# An antibody against a bacterial sulfur carrier protein

An arginine projects from a helix at this site on the molybdopterin synthase sulfur carrier subunit of Gammaproteobacteria, beside a hydrophobic patch and the C-terminal tail. The binder was an antibody Fv, with its heavy chain (HC) and light chain (LC) each numbered sequentially.

Target: MIKVLFFGRLGDIAGAEERKVSVPEQVRTVDDLRQLLGEDGEALAKALNEPQVMVAVNQDLVEWDHVFEDEDEVAFLPPVTGG

Starting design: VH: QVQLVQSGAEVKKPGASVKVSCKASGYTFTRYFISWVRQAPGQGLEWMGVIVGKIPLHYAQKLQGRVTMTTDTSTSTAYMELRSLRSDDTAVYYCARDTKYALDVWGQGTTVTVSS VL: DIQMTQSPSSLSASVGDRVTITCRASEDISDYLSWYQQKPGKAPKLLIYAADKLQTGVPSRFSGSGSGTDFTLTISSLQPEDFATYYCQQDYSPITFGQGTKLEIK

Predicted starting complex, target first:
């Protein structure tokens, strides 16, 4: 189980500010998690894949290839800079 | 009730630095953004930057290199430090909680006067 | 940066009047617009968010409308306590504010 936080506008698109997610064994990186969450619908998939979206694990910014661990808090942060 | 309480007024000389505090209560501090906004006498509002938890996300380009935003999450307190002060940095400095769409709760403001 | 232009810069009106203030964005910002009221010596207060949604505790005489680039704040029946400066603000990109509209009571 991991905790997923959707900040700002991402929360409206996801339908929640927070989710608890059971993660399949093959989902290891935060990029894998982004793709898994995007299976919920095209709006969320598009939003999470915008180039300036950032990801944090336990309040530290990470690269998309970061491997998260069980019980981690993964936060998706919307772009705060325009185009 | 959600509340942001800022540190007191400051008088500084050009070239000095100022660090303004903003203590939050009544909500989960790490779940919301904090924006800093300033207002020079008789002027409009100028956004300075935004931080969430320990992550400074963006500073206004005009202030890049002179501003640092930090937090102490154990005390639910945000800080804004402005270095190399100039007379045109004289302003009221506000912290504000950012929700999904708006700055819904504001601190009372901190007057910083920079005079030679 | 997205420029927000308010109109008018100032106006005078009487108690009971209907007042309209406009805000124009230099780019399409969808509905990522909010309105604030600021009285002298006080912090701004949120009135309207998401272009047309009334913040909790704000009197129903305040309303917002618009989407895209053109937005309007309306006060349906002006009260003496509405003397203030009003700002629009976009949050589609790095936050920018309109230059303000000063409302004076005749």
């Amino acid at each position: 189980m991991i905790k997923v936080l959707f900040f700002g506008r991402l929360g409206d698109i996801a339908g929640a500010e927070e989710r608890k997610v059971s993660v399949p064994e093959q989902v290891r990186t935060v990029d894998d998690l982004r793709q898994l969450l995007g299976e919920d619908g095209e709006a969320l998939a598009k939003a999470l894949n915008e180039p300036q979206v950032m990801v944090a694990v336990n309040q530290d910014l990470v690269e998309w290839d970061h491997v998260f661990e069980d019980e981690d808090e993964v936060a998706f942060l919307p772009p705060v800079t325009g185009g | 009730q959600v509340q942001l309480v800022q540190s007191g007024a400051e008088v500084k000389k050009p070239g000095a630095s100022v660090k303004v505090s903003c203590k939050a209560s009544g909500y989960t501090f790490t779940r919301y953004f904090i924006s800093w906004v300033r207002q020079a006498p008789g002027q409009g509002l100028e956004w300075m930057g935004v931080i969430v938890g320990k992550i400074p996300l963006h500073y206004a380009q005009k202030l890049q290199g002179r501003v640092t935003m930090t937090t102490d999450t154990s005390t639910s307190t945000a800080y804004m430090e402005l270095r190399s002060l100039r007379s045109d940095d004289t302003a009221v400095y506000y912290c504000a909680r950012d929700t999904k769409y708006a700055l819904d709760v504001w601190g009372q403001g901190t007057t910083v006067t920079v005079s030679s | 940066d997205i420029q927000m232009t308010q109109s008018p810069s100032s106006l005078s009106a009487s108690v009971g009047d209907r007042v309209t203030i406009t805000c124009r964005a230099s780019e399409d910002i969808s509905d990522y617009l909010s309105w604030y009221q600021q009285k002298p010596g006080k912090a701004p207060k949120l009135l309207i968010y998401a272009a047309d949604k009334l913040q909790t505790g704000v009197p129903s005489r305040f309303s917002g409308s618009g989407s895209g680039t053109d937005f309007t704040l309306t006060i349906s029946s002006l009260q003496p306590e509405d003397f203030a400066t009003y700002y629009c603000q976009q949050d589609y990109s790095p936050i920018t504010f309109g230059q303000g509209t000063k409302l004076e009571i005749k």

All structures and effects described here came from computational prediction, not measurement. Each variant was built on the working design, the best up to that point, and compared with it.

## 1. HC R31L and HC H58M

HC Arg31 lay on the target's Leu5 and formed a salt bridge with Glu18, close to the like-charged Lys3. HC His58 rested on the target's Val80 and Thr81. With both substitutions, the binder was predicted to underperform the starting design. No reliable pose emerged, though losing the salt bridge was a plausible cost.

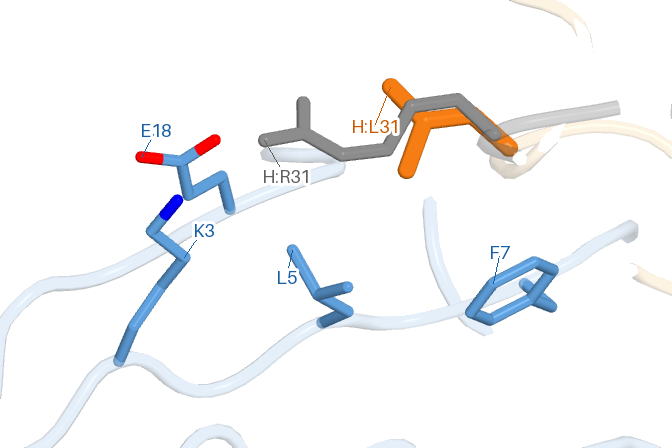
HC R31L near the target's Lys3, Leu5 and Glu18, with the old side chain gray, the new one orange and target residues blue. In every panel, a dashed line is a polar contact in that particular model; the text goes by what most predictions agree on, which may be fewer bonds.

## 2. HC R31T and LC Y92H

Threonine replaced the salt-bridging HC Arg31, and histidine replaced LC Tyr92, which grazed the target's Arg9. Predicted binding was poorer. The pose was uncertain, but a short, neutral threonine could not have reproduced the ion pair with Glu18.

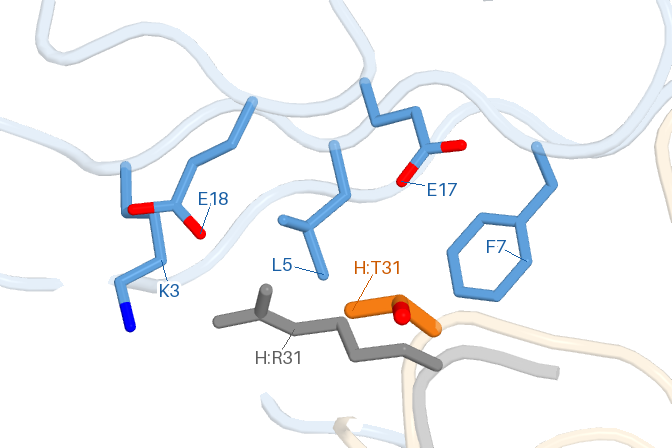
HC R31T beside the target's Lys3, Leu5 and Glu18.

## 3. HC P56V and HC H58A

Both positions lay in CDR-H2, where Pro56 had no steady target contact and His58 touched the target's Val80 and Thr81. The modelled association was stronger, and this variant became the working design. HC Ala58 kept only the Val80 contact, and HC Val56 made none. The contacts did not explain the gain, although removing a proline and a bulky ring may have let the loop settle differently.

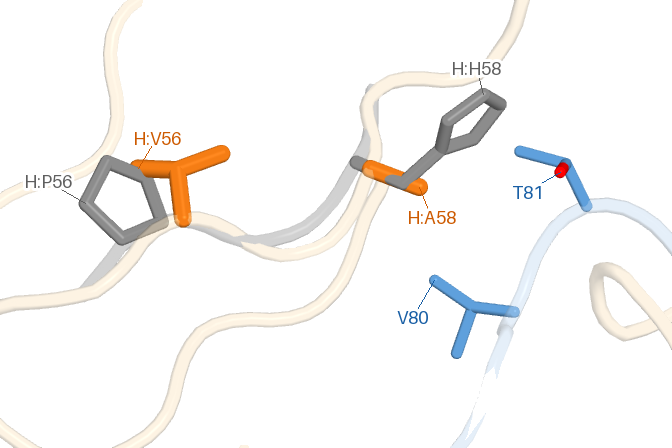
HC H58A and P56V with the target's Val80 and Thr81.

## 4. LC Y32E

LC Tyr32, in CDR-L1, packed against the target's Arg9. Predicted affinity was essentially unaltered, so the tyrosine stayed. The glutamate retained the packing and added a salt bridge to Arg9, while LC Pro94 lost contact with Val80. That loss, or the cost of desolvating the charges, may have offset the new pair.

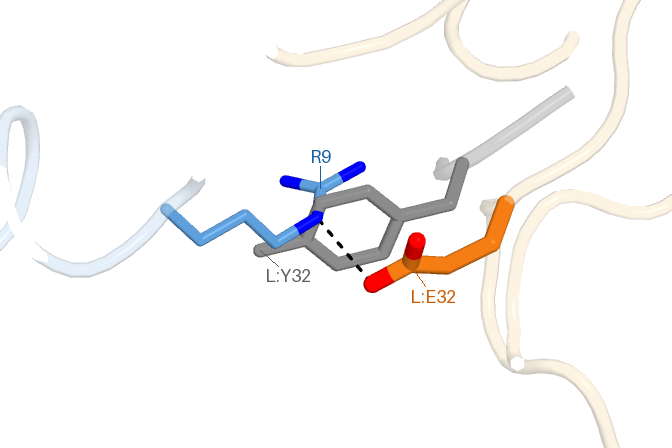
LC Y32E next to the target's Arg9.

## 5. HC F33V and LC Y92N

HC Phe33 sat against the target's Phe7 and Pro78, whereas LC Tyr92 only brushed Arg9. The computed effect was strongly unfavorable, with no dependable pose. Valine probably left the hydrophobic patch underfilled, though the asparagine may have contributed.

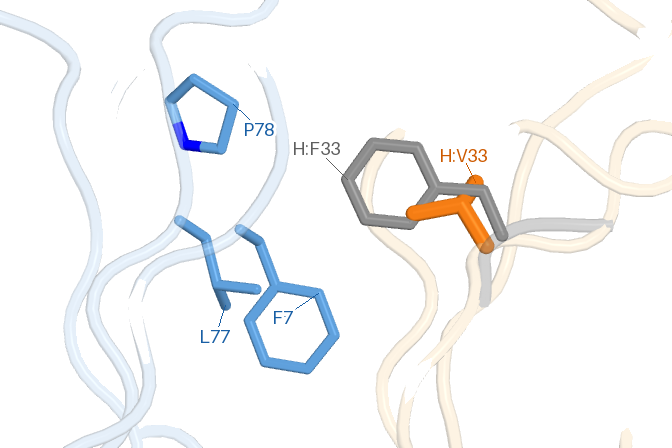
HC F33V facing the target's Phe7, Leu77 and Pro78.

## 6. HC L57N and LC P94H

HC Leu57 nestled among the target's Met54, Leu77 and Val80, and LC Pro94 lay against Val80 and Thr81. The pair was predicted to be highly detrimental, and the binder could not be placed with confidence. A polar amide would be poorly accommodated among those greasy side chains, but the histidine's share was unknown.

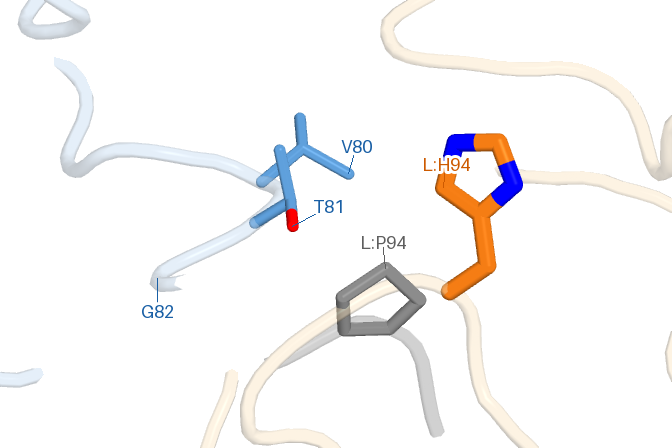
LC P94H alongside the target's Val80, Thr81 and Gly82.

## 7. HC R31F and HC F33M

These CDR-H1 substitutions replaced Arg31, partner to the target's Glu18, and Phe33, which covered Phe7 and Pro78. The binder was expected to fall far short of the working design. Its orientation was unresolved. Losing both an ion pair and a rigid aromatic contact may have been more than other hydrophobic side chains could repay.

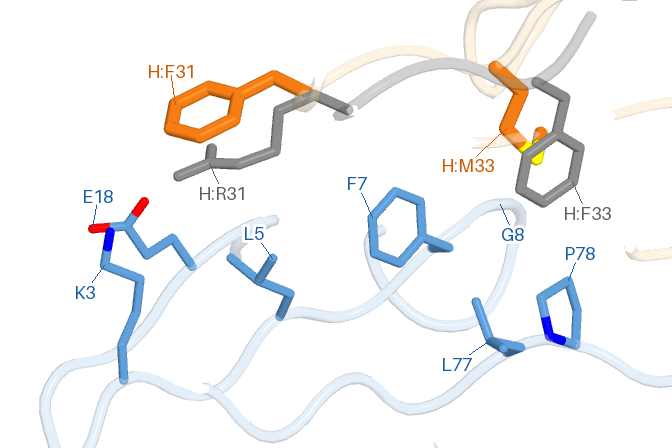
HC R31F and F33M with the target's Leu5, Phe7, Glu18 and Pro78.

## 8. LC Y32R and LC D91N

LC Tyr32 leaned on the target's Arg9, which LC Asp91 only just reached. Binding was predicted to be much poorer, and no convincing complex formed. Adding a positive charge and removing a negative one beside Arg9 probably made its surroundings repulsive.

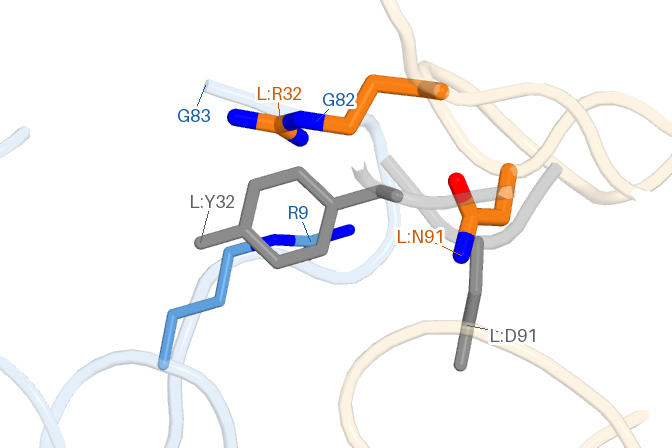
LC Y32R and D91N near the target's Arg9, Gly82 and Gly83.

## 9. HC Y101R and LC Y92W

HC Tyr101 hydrogen-bonded to the target's Asp12, and LC Tyr92 skimmed Arg9. The modelled interaction was about as strong as before, and neither substitution was kept. HC Arg101 formed a salt bridge with Asp12, and LC Tyr32 gained a hydrogen bond to it. LC Trp92 packed on Arg9 and added a backbone hydrogen bond. However, HC Lys100 lost its own bridge to Asp12, suggesting an exchange of partners with little net benefit.

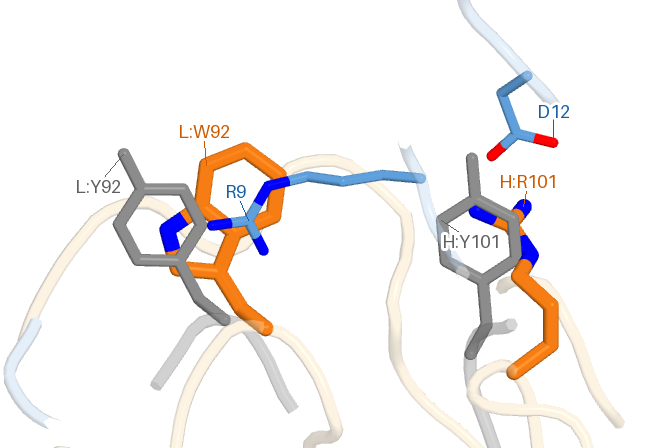
HC Y101R and LC Y92W with the target's Arg9 and Asp12.

## 10. HC T30D and LC P94L

HC Thr30 lay at the edge of the target's Phe7 and Gln59, while LC Pro94 contacted Val80 and Thr81. Computed affinity was about unchanged, leaving the working design in place. HC Asp30 hydrogen-bonded to Gln59. LC Leu94, with the amide hydrogen that proline lacks, made a backbone-to-backbone bond with Val80 and packed against it. Losing the Thr81 contact may have cancelled these additions.

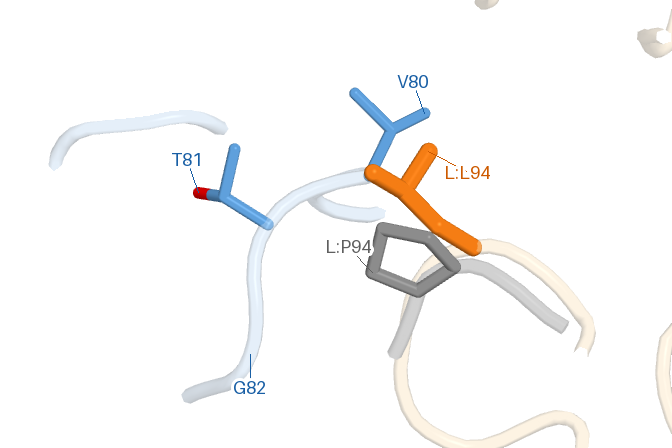
LC P94L beside the target's Val80, Thr81 and Gly82.

## 11. HC L57F and LC Y92S

Phenylalanine replaced HC Leu57 against the target's Met54, Leu77 and Val80, and serine replaced LC Tyr92 at the fringe of Arg9. The predicted effect was very unfavorable, and the pose was uncertain. The ring may have fitted the leucine's space badly, although the serine could not be ruled out.

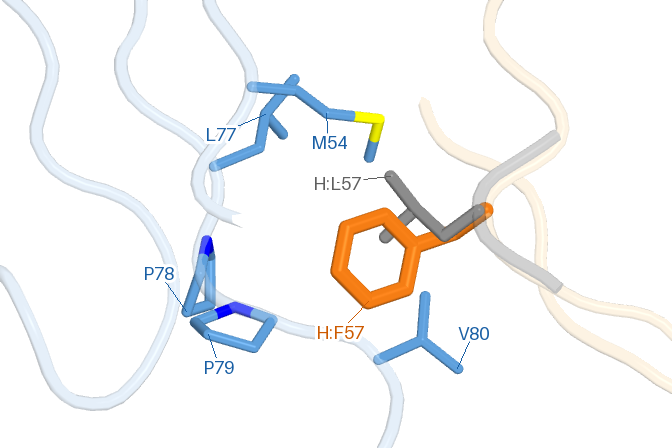
HC L57F among the target's Met54, Leu77 and Val80.

## 12. HC R31D and HC K100Y

HC Arg31 paired with the target's Glu18. HC Lys100, in CDR-H3, touched Gly8 and bridged to Asp12 and Glu17. Changing both was severely detrimental in the prediction, leaving no trustworthy pose. All those salt bridges were forfeited, and the new aspartate may have repelled Glu18.

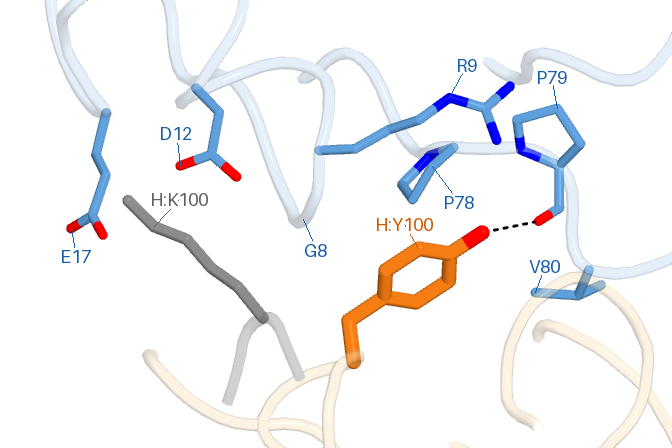
HC K100Y near the target's Gly8, Arg9, Asp12 and Glu17.

## 13. HC T30V and HC V52A

HC Thr30 had marginal contact with the target's Phe7 and Gln59, whereas HC Val52 packed directly on Phe7. This binder was predicted to lag far behind the working design and had no well-defined placement. Trimming valine to alanine plausibly opened a gap against Phe7, though the substitutions were not separated.

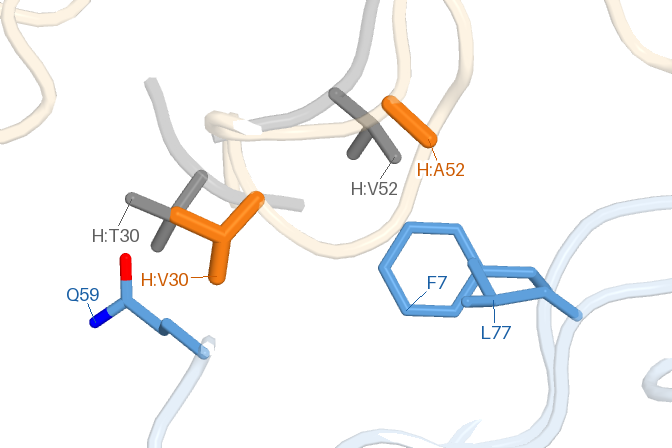
HC V52A and T30V with the target's Phe7, Gln59 and Leu77.

## 14. HC L57T

This substitution changed only the leucine lying against the target's Met54, Leu77 and Val80. Expected binding was much poorer, with no credible pose. Threonine is shorter and partly polar. Together with the asparagine and phenylalanine variants, this suggested a need for leucine's shape as well as its hydrophobicity.

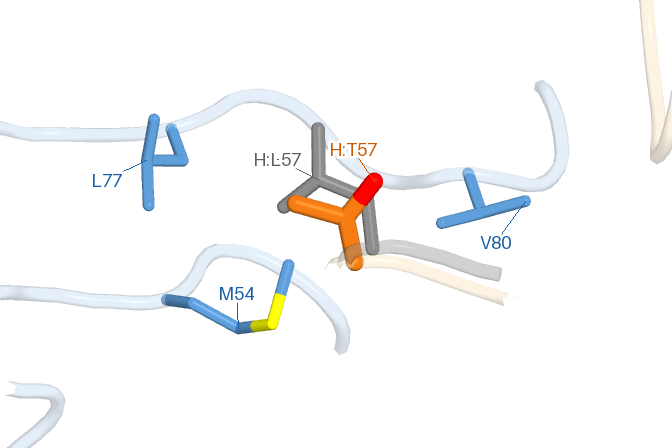
HC L57T facing the target's Met54, Leu77 and Val80.

## 15. HC V50E and LC S93Y

HC Val50 lightly touched the target's Val80, and LC Ser93 grazed Val80 and Gly82. The modelled association was far weaker, and its geometry was unreliable. A charge beside Val80 or a bulky ring against the tail could each have been responsible.

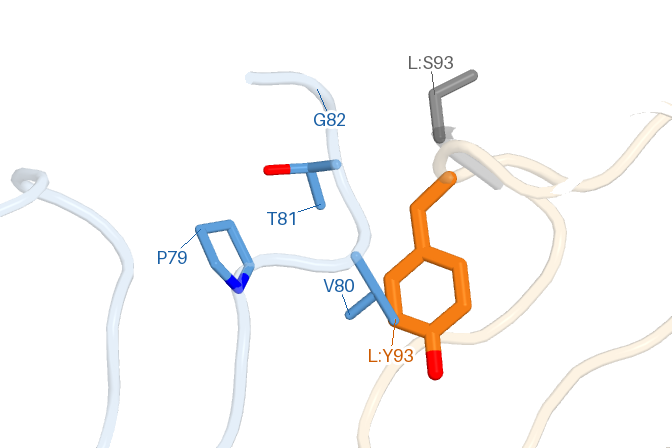
LC S93Y, laid onto the earlier design's pose, near the target's Val80, Thr81 and Gly82.

## 16. LC Y92K and LC P94Y

In CDR-L3, Tyr92 had slight contact with the target's Arg9, and Pro94 rested on Val80 and Thr81. Predicted affinity improved, making this the working design. LC Tyr94 formed a backbone-to-backbone hydrogen bond with Val80 and packed on Thr81, while LC Lys92 had no persistent contact. Arg9 gained packing from HC Tyr101 and a salt bridge from LC Asp31. Leucine had made the same backbone bond in variant 10 without a net gain, so the Thr81 packing or the rearrangement around Arg9 may have mattered.

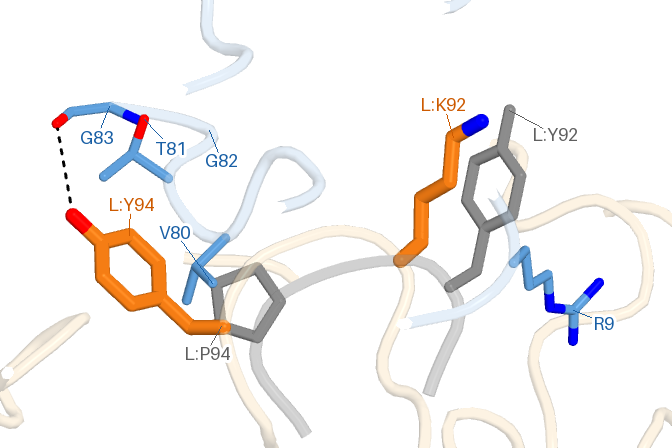
LC P94Y and Y92K with the target's Arg9, Val80 and Thr81.

## 17. HC K100D

This substitution reversed the charge of a lysine that touched the target's Gly8 and bridged to Asp12 and Glu17. The computed effect was strongly favorable, and the variant became the working design. HC Asp100 packed on Gly8, Arg9 and Pro78 and formed a salt bridge with Arg9, reinforced by hydrogen bonds involving each residue's backbone.

LC Asp91 replaced LC Asp31 as a partner of Arg9. HC Tyr101 gained packing on Asp12 and HC Leu57 on Met54, while HC Ile55 left Leu77. A short acid anchored to Arg9 apparently suited this position better than a flexible lysine reaching for the target's acids.

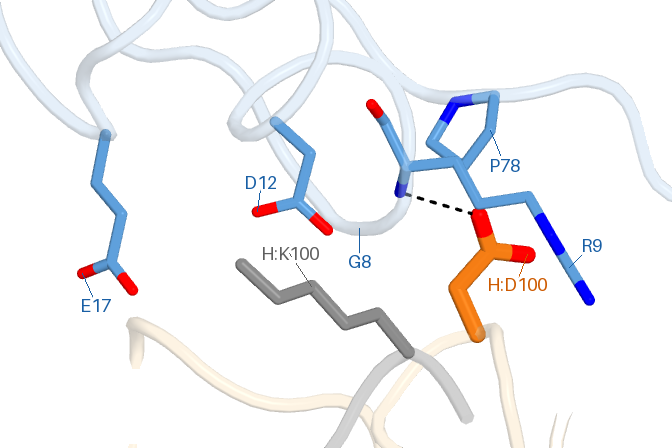
HC K100D among the target's Gly8, Arg9, Asp12, Glu17 and Pro78.

## 18. HC D100Y and LC S93H

HC Asp100 held the target's Arg9, and LC Ser93 hydrogen-bonded to the backbone of Thr81. The substitutions were predicted to be very detrimental and were not kept. HC Tyr100 preserved the packing and hydrogen-bonded to Arg9, but lost the salt bridge and backbone bonds. LC His93 merely packed on Thr81.

HC Arg31 moved away from Lys3 and gained a bridge to Glu17, while HC Val50 lost Val80 and HC Leu57 lost Met54. Packing apparently could not replace the lost polar interactions.

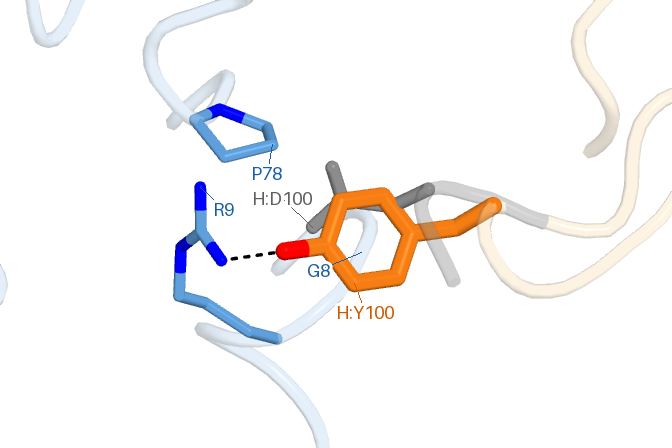
HC D100Y with the target's Gly8, Arg9 and Pro78.

## What the target wants

The best design was variant 17, carrying HC P56V, H58A and K100D with LC Y92K and P94Y. Its modelled interface was confident, and its predicted binding was far better than at the start.

Final design: VH: QVQLVQSGAEVKKPGASVKVSCKASGYTFTRYFISWVRQAPGQGLEWMGVIVGKIVLAYAQKLQGRVTMTTDTSTSTAYMELRSLRSDDTAVYYCARDTDYALDVWGQGTTVTVSS VL: DIQMTQSPSSLSASVGDRVTITCRASEDISDYLSWYQQKPGKAPKLLIYAADKLQTGVPSRFSGSGSGTDFTLTISSLQPEDFATYYCQQDKSYITFGQGTKLEIK

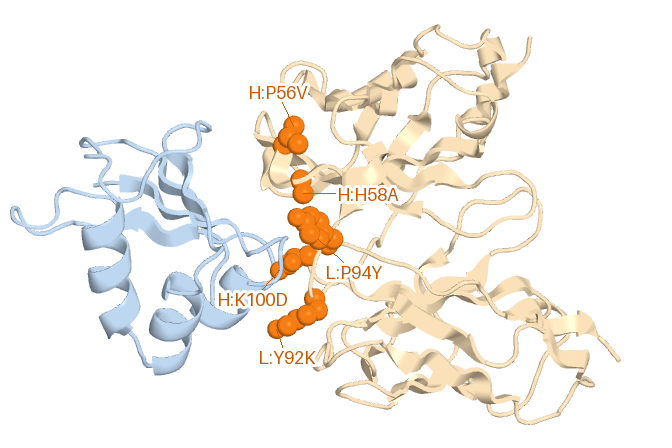
The final complex, with the target pale blue, the binder pale orange and side chains differing from the start as orange spheres.

The predictions favored surrounding the target's Arg9 with acids and aromatic rings: aspartates at HC 100 and LC 91, and tyrosines at HC 101 and LC 32. Only the aspartate at HC 100 was shown to help on its own.

They also favored closely fitted hydrophobic side chains, with HC Phe33 and Val52 on the target's Phe7 and HC Leu57 on Met54 and Val80. Along the tail, the preferred combination had a small HC Ala58, with LC Ser93 and Tyr94 bonding to the target's backbone. Every variant that replaced HC Arg31, the partner of Glu18, fared worse, though each carried a second substitution.

The predictions argued against making Arg9's close contacts more positive, shrinking the residues on Phe7, or replacing HC Leu57 with a polar or bulkier side chain. An added salt bridge or hydrogen bond was no guarantee of better predicted binding when another contact was lost.